# Designing a minibinder for an M23 family metallopeptidase

The target is the M23 family metallopeptidase from Methanohalophilus portucalensis.

Target sequence: MEKRDEKNWPLPVSVHIPDDGDAGCFWEDREDRHHCGIDLYAEKGTPIFAIEEGEVVEIGIMTSPSMIGYWNKTYHLIVRGNSGIYYKYGEMGMTIPEKGSRVKKYDRIGEVGQVLNTEMIDNTSPKYIQALKEKNPAMLHLEIWGKYPVTDHKLYLGGNWFGSKKPPGLLDPLHYLHK

Starting binder: MKTEVEIIISKDYVVIEKVTEKDGRVRLSTSNIYREFLTDEDLKAIVKKIAKRLKGKAKVRIKDISN

Here is the predicted structure of the unmutated complex.
Amino acid sequence: MEKRDEKNWPLPVSVHIPDDGDAGCFWEDREDRHHCGIDLYAEKGTPIFAIEEGEVVEIGIMTSPSMIGYWNKTYHLIVRGNSGIYYKYGEMGMTIPEKGSRVKKYDRIGEVGQVLNTEMIDNTSPKYIQALKEKNPAMLHLEIWGKYPVTDHKLYLGGNWFGSKKPPGLLDPLHYLHK
Amino acid sequence: MKTEVEIIISKDYVVIEKVTEKDGRVRLSTSNIYREFLTDEDLKAIVKKIAKRLKGKAKVRIKDISN
Repeated sequence: MEKRDEKNWPLPVSVHIPDDGDAGCFWEDREDRHHCGIDLYAEKGTPIFAIEEGEVVEIGIMTSPSMIGYWNKTYHLIVRGNSGIYYKYGEMGMTIPEKGSRVKKYDRIGEVGQVLNTEMIDNTSPKYIQALKEKNPAMLHLEIWGKYPVTDHKLYLGGNWFGSKKPPGLLDPLHYLHK
Repeated sequence: MKTEVEIIISKDYVVIEKVTEKDGRVRLSTSNIYREFLTDEDLKAIVKKIAKRLKGKAKVRIKDISN
């Protein structure tokens, strides 16, 4: 009974969900863009678990060293839950399931990644990147959608929204998480 | 440094790297998309929008390496 925890939570630890106005909060005003999800800060390699049983409908590269040499490869993974809610897990260091497969609630689906590869940051890197070499945060980027995430490529880029109004279907993760 | 944004346009990608420093904390916010998903007009509109919204607030640099 107690092992059948009724939590809706993607990490093995309870981390703080950023408050409104804090870095990584849902719909964070980033001046030129808005944050489409929440950032759950956790160490690189922390396991990520499926919030809801469903089908893996998309896996893709989110960042890679071919984009910027001092970036690690990170992935996103989208699960269409049995409820019809879509869960987009981002900045993952690796993914376990394949597109088209099913996952059960609490299945391990990958692990937390880290965008900056500090070993590739040197004196030729931008100075503001060099400053991050010792302060290199890692997180799970989580988005929740009531439909397949919007693909308007001039407005949605890498978990950020450049339009004025919230895109249709974007949901506040706070209402769907129970830790 | 307060906020710096670099927009890198390559043959394969458009990358937006944003670093904000506030109260001794530094934040990295990244965006990217395959270049083929954007028309030239879309790209110009995105760049113009970012520059306009950040005018007077951040250094914005554009680096076109698409050769």

Every structure here, and every gain, loss or lack of change in binding, is a computed estimate rather than a measurement.

## p.Ser31Trp

Imagine the starting binder with only p.Ser31Trp. How would its predicted affinity compare?

It is far lower. The binder's loop residue Ser31 rests against target Leu157 and hydrogen-bonds to its backbone and to Asn160. With tryptophan, no reliable complex emerges, probably because the large ring does not fit. The starting binder remains the working design.

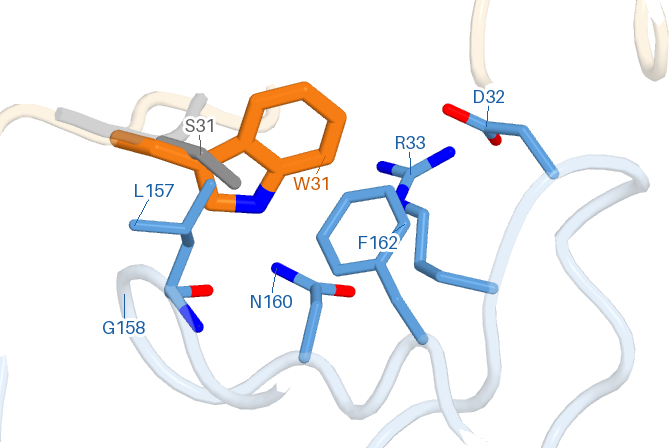
p.Ser31Trp near target Leu157 and Asn160, with the old side chain gray, the new one orange and target residues blue. Dashes in these pictures mark polar contacts in a single prediction; a bond that most other predictions lack is treated as absent in the text.

## p.Glu17Leu

Does p.Glu17Leu raise, lower or preserve predicted binding?

It lowers it sharply and is discarded. On the binder's second strand, Glu17 lies against target Ile68, Tyr70, Trp71 and Ile129, hydrogen-bonding to Tyr70 and Trp71. Leucine leaves the binding mode uncertain. Although the patch is largely hydrophobic, it seems to need a partner for its polar groups.

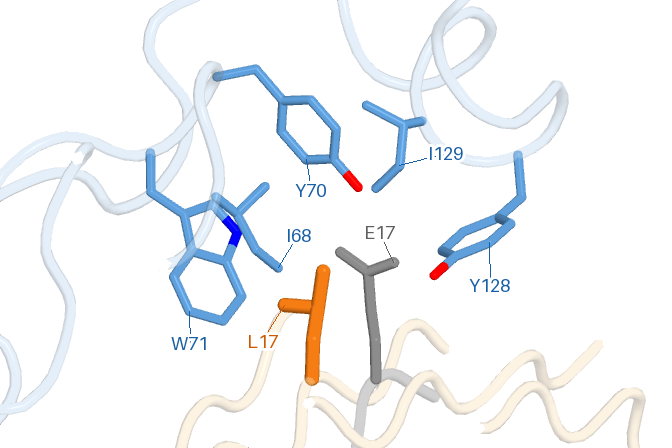
p.Glu17Leu among target Ile68, Tyr70, Trp71 and Ile129.

## p.Leu54Asp

What happens to predicted affinity when p.Leu54Asp is introduced?

It falls, so leucine stays. The binder's helix places Leu54 against target Glu31 and Asp32. The aspartate variant cannot be docked with confidence, plausibly because it brings a negative charge to two acidic residues.

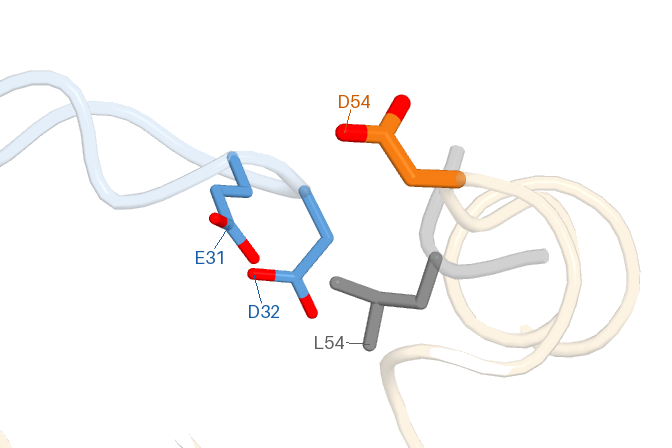
p.Leu54Asp laid onto the earlier pose, beside target Glu31 and Asp32.

## p.Ile33Phe

Suppose the working design changes only by p.Ile33Phe. How would its modelled affinity compare?

It is much lower, and the replacement is dropped. Ile33, on the binder's fourth strand, nestles against target His153 and Leu157. Phenylalanine yields no dependable placement. It is also hydrophobic, so size or shape is the likelier problem.

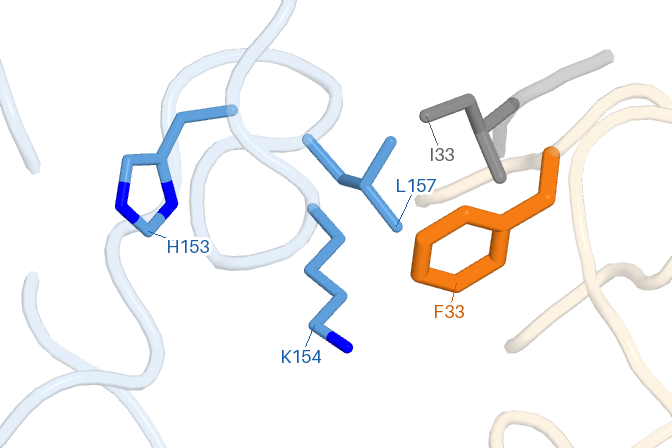
p.Ile33Phe near target His153, Lys154 and Leu157.

## p.Arg53His

Is predicted binding raised, lowered or preserved by p.Arg53His?

It is roughly preserved, and the working design stands. Arg53, in the binder's helix, touches target Asp32 and hydrogen-bonds to the backbones of Asp32 and Phe162. Histidine keeps the touch without the bonds. Binder Thr30 also loses a backbone hydrogen bond to target Asn160, while binder Asp42 gains a salt bridge to target Lys154, which may compensate.

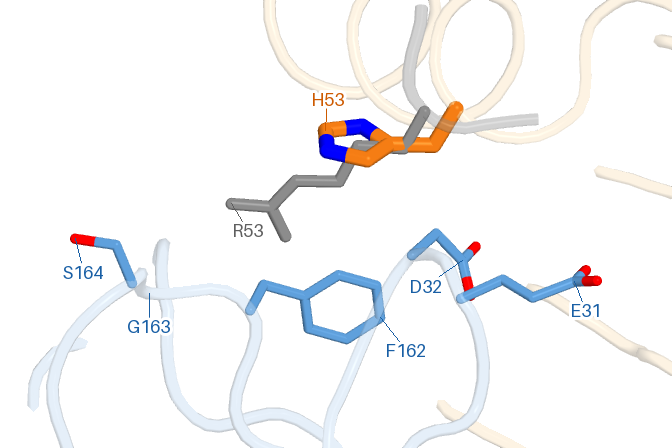
p.Arg53His near target Asp32 and Phe162.

## p.Ile16Gln

How does computed affinity respond to p.Ile16Gln?

It falls steeply, so isoleucine stays. Ile16, on the binder's second strand, only grazes target Arg33 and Phe162, yet glutamine leaves no trustworthy complex. Such faint contacts do not explain the loss; isoleucine may be supporting the binder's own fold.

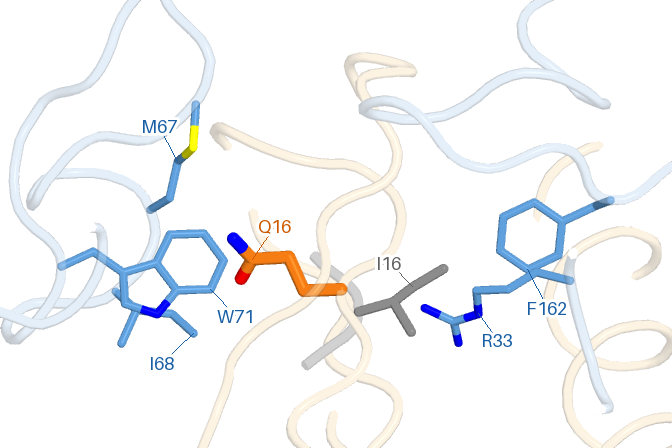
p.Ile16Gln laid onto the earlier pose, near target Arg33 and Phe162.

## p.Ser31Ala and p.Arg53Lys

Imagine a version carrying both p.Ser31Ala and p.Arg53Lys. How would its predicted affinity compare with the working design's?

It is higher, and this version becomes the working design. Binder Ala31 still meets target Leu157, and binder Lys53 still meets target Asp32, but both positions give up their hydrogen bonds. The salt bridge from binder Asp42 to target Lys154 appears again. It brought no net gain with histidine at 53, so it is an incomplete explanation, and neither replacement can be credited alone.

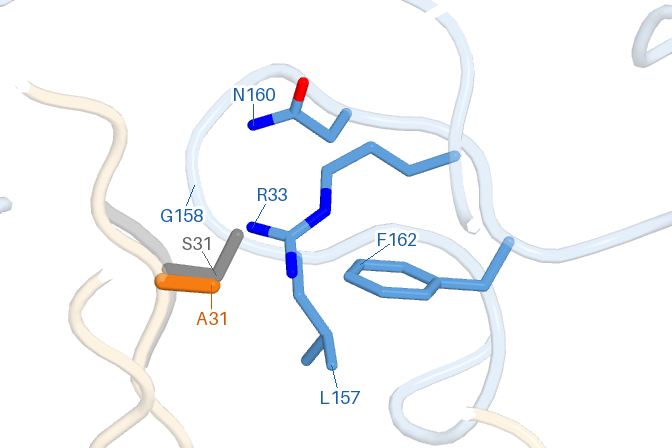
p.Ser31Ala near target Leu157, Asn160 and Phe162.

## p.Leu28Lys

Does p.Leu28Lys strengthen, weaken or preserve modelled binding?

It weakens it greatly and is set aside. Leu28, on the binder's third strand, sits against target Val115 and Leu116. With lysine, no convincing arrangement is found, likely because burying a charge against these greasy side chains is costly.

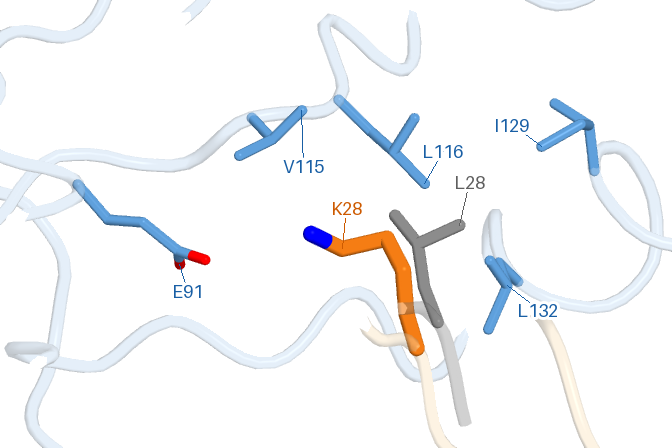
p.Leu28Lys near target Val115 and Leu116.

## p.Ile16Tyr

What happens to predicted affinity with p.Ile16Tyr?

It drops a long way, and isoleucine is retained. Where binder Ile16 merely brushes target Arg33, tyrosine presses against it and hydrogen-bonds to target Asp32. The added contacts do not account for the drop. Together with the glutamine result, this suggests that the binder's structure needs a compact, nonpolar side chain here.

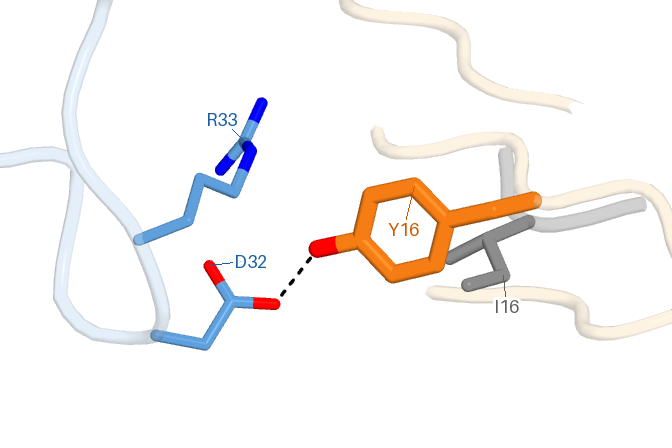
p.Ile16Tyr beside target Asp32 and Arg33.

## p.Glu17Trp and p.Ile33Tyr

Picture the working design with p.Glu17Trp and p.Ile33Tyr. How would its computed affinity compare?

It is far lower, and neither is kept. Binder Trp17 reaches target Leu116 but loses contact with Tyr70, along with glutamate's hydrogen bonds to Tyr70 and Trp71. Binder Tyr33 keeps target Leu157 but leaves His153. The blame cannot be divided, though both changes echo earlier losses at these positions.

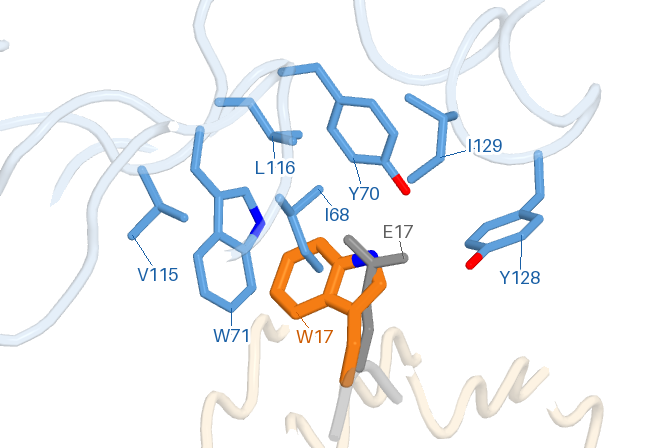
p.Glu17Trp among target Ile68, Tyr70, Trp71 and Leu116.

## p.Leu38Asn

Does p.Leu38Asn raise, lower or preserve expected binding?

It lowers it substantially, so leucine stays. The binder's loop residue Leu38 skims target Lys154, whereas asparagine makes no lasting contact. Binder Asn32 loses target Met67 and binder Ile33 loses target His153, although contacts form elsewhere. Leucine may help hold the neighboring strand in position.

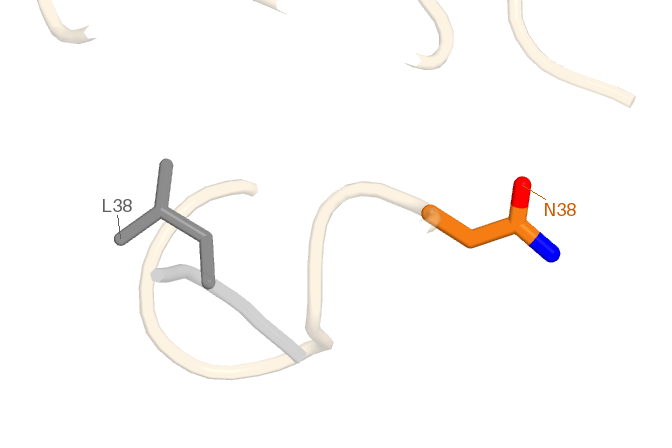
p.Leu38Asn with the old binder laid onto the new pose and no target residue close enough to draw.

## p.Lys49Ala

What becomes of predicted affinity when p.Lys49Ala is introduced?

It falls heavily, and the replacement is discarded. From the binder's helix, Lys49 hydrogen-bonds to the backbone of target Phe162. Alanine can neither reach that far nor donate a side-chain bond, and the complex becomes uncertain, suggesting that lysine anchors the helix.

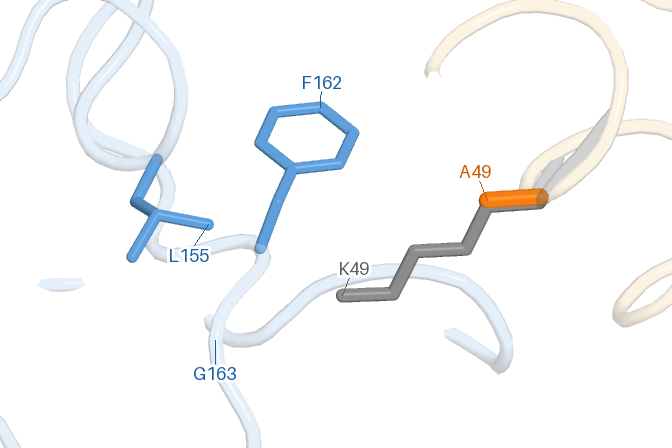
p.Lys49Ala laid onto the earlier pose, near target Phe162 and Gly163.

## p.Gly24Tyr

Imagine a version differing from the working design only by p.Gly24Tyr. How would its modelled affinity compare?

It is much lower, so glycine stays. Gly24, in a binder loop, makes a backbone hydrogen bond to target Lys135. Tyrosine gives no credible complex. The turn may require a backbone shape that glycine adopts easily and tyrosine does not.

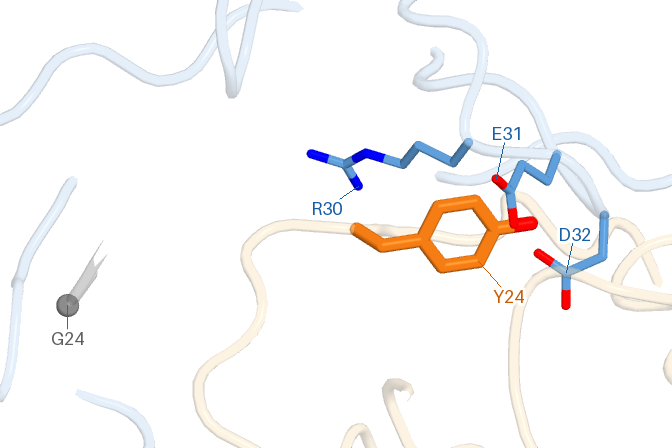
p.Gly24Tyr laid onto the earlier pose, with target Arg30, Glu31 and Asp32.

## p.Tyr34Glu

Is computed binding raised, lowered or preserved by p.Tyr34Glu?

It is raised, and Glu34 joins the working design. Neither side chain at this position on the binder's fourth strand holds a steady contact with the target. Elsewhere, binder Val26 gains target Pro137 and binder Tyr13 slips off target Ser66. These small shifts do not clearly explain the gain.

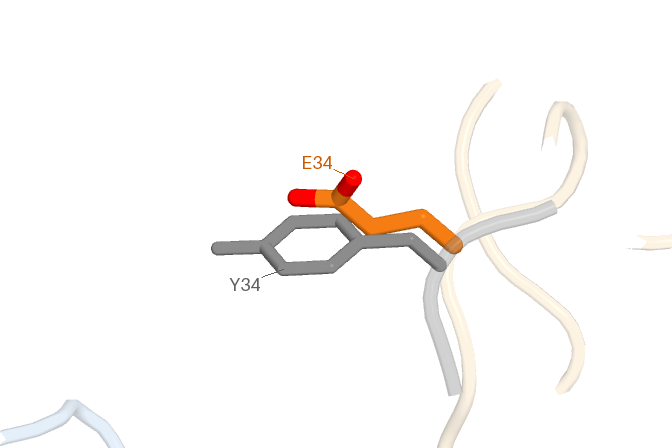
p.Tyr34Glu, with no target residue close enough to draw.

## p.Glu21Arg and p.Ile33Val

What happens to predicted affinity when p.Glu21Arg and p.Ile33Val arrive together?

It holds about steady, and neither is adopted. On the binder's second strand, arginine forfeits Glu21's salt bridge to target Lys135 and finds no stable partner. Binder Val33 keeps isoleucine's contacts with target His153 and Leu157. The bridge may be dispensable and valine adequate, though opposing effects could be cancelling.

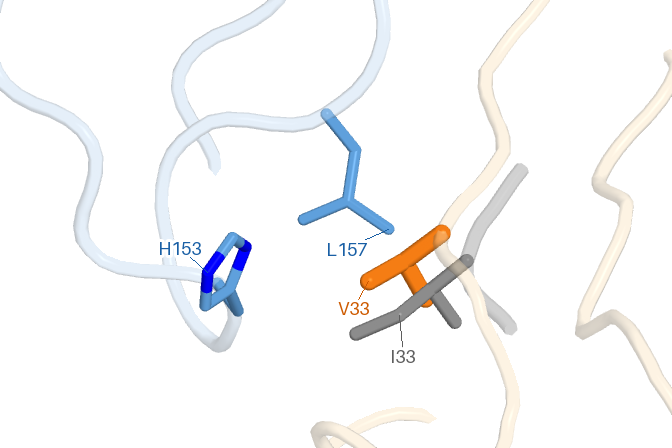
p.Ile33Val beside target His153 and Leu157.

## p.Ser29Gly

Suppose the working design changes only by p.Ser29Gly. How would its predicted affinity compare?

It is higher, and Gly29 is carried forward. On the binder's third strand, Ser29 hydrogen-bonds to target Arg33 and Asn160, while glycine only brushes Arg33 and Trp71. However, binder Thr30 now meets target Thr63, binder Glu17 settles against target Tyr128, and binder Tyr13 regains target Ser66. Removing the side chain may let the sheet sit closer.

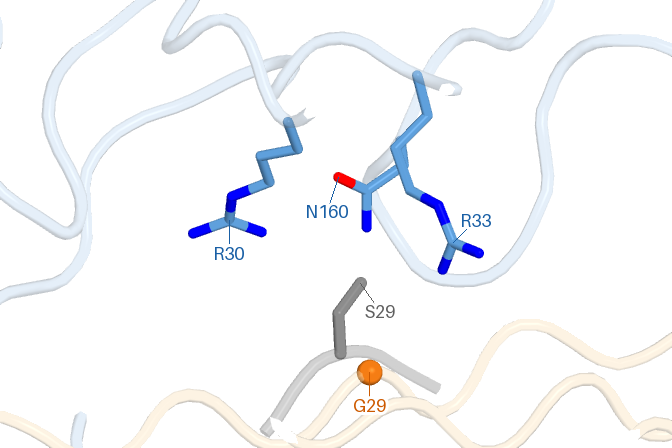
p.Ser29Gly near target Arg30, Arg33 and Asn160.

## The resulting design

The best design combines p.Ser29Gly, p.Ser31Ala, p.Tyr34Glu and p.Arg53Lys. It is predicted to bind far better than the starting binder, with a confidently modelled interface.

Final binder: MKTEVEIIISKDYVVIEKVTEKDGRVRLGTANIEREFLTDEDLKAIVKKIAKKLKGKAKVRIKDISN

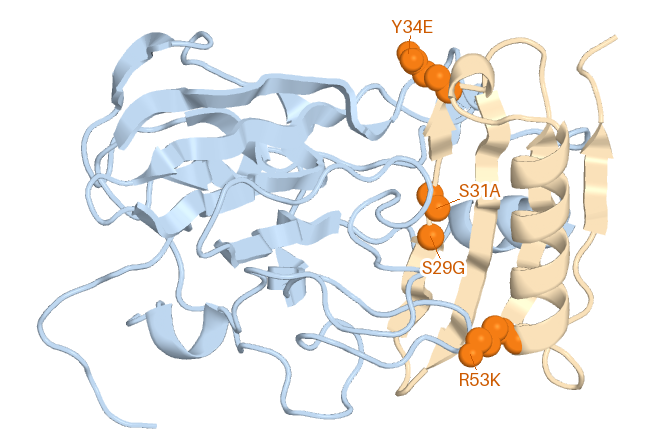
The final complex, with the target pale blue, the binder pale orange and the side chains that differ from the start as orange spheres.

## What this target wants from a binder

The predictions favor glutamate at binder position 17, hydrogen-bonding to target Tyr70, Trp71 and Tyr128, and leucine at 28, against target Val115 and Leu116. Position 33 suits a branched aliphatic side chain facing target His153 and Leu157. In the binder's helix, they favor Lys49 reaching the backbone of target Phe162, and Leu54 beside target Glu31 and Asp32, while position 53 tolerates several side chains.

They also favor small residues at binder positions 29 and 31, even at the cost of hydrogen bonds, and glutamate over tyrosine at 34. Binder Ile16, Gly24 and Leu38 are best retained despite their limited contact with the target.

The changes to avoid, according to the predictions, are aromatic bulk at binder positions 16, 24, 31 and 33, polar replacements at 16 and 38, a positive charge at 28, a negative charge at 54, and loss of the hydrogen-bonding side chains at 17 and 49.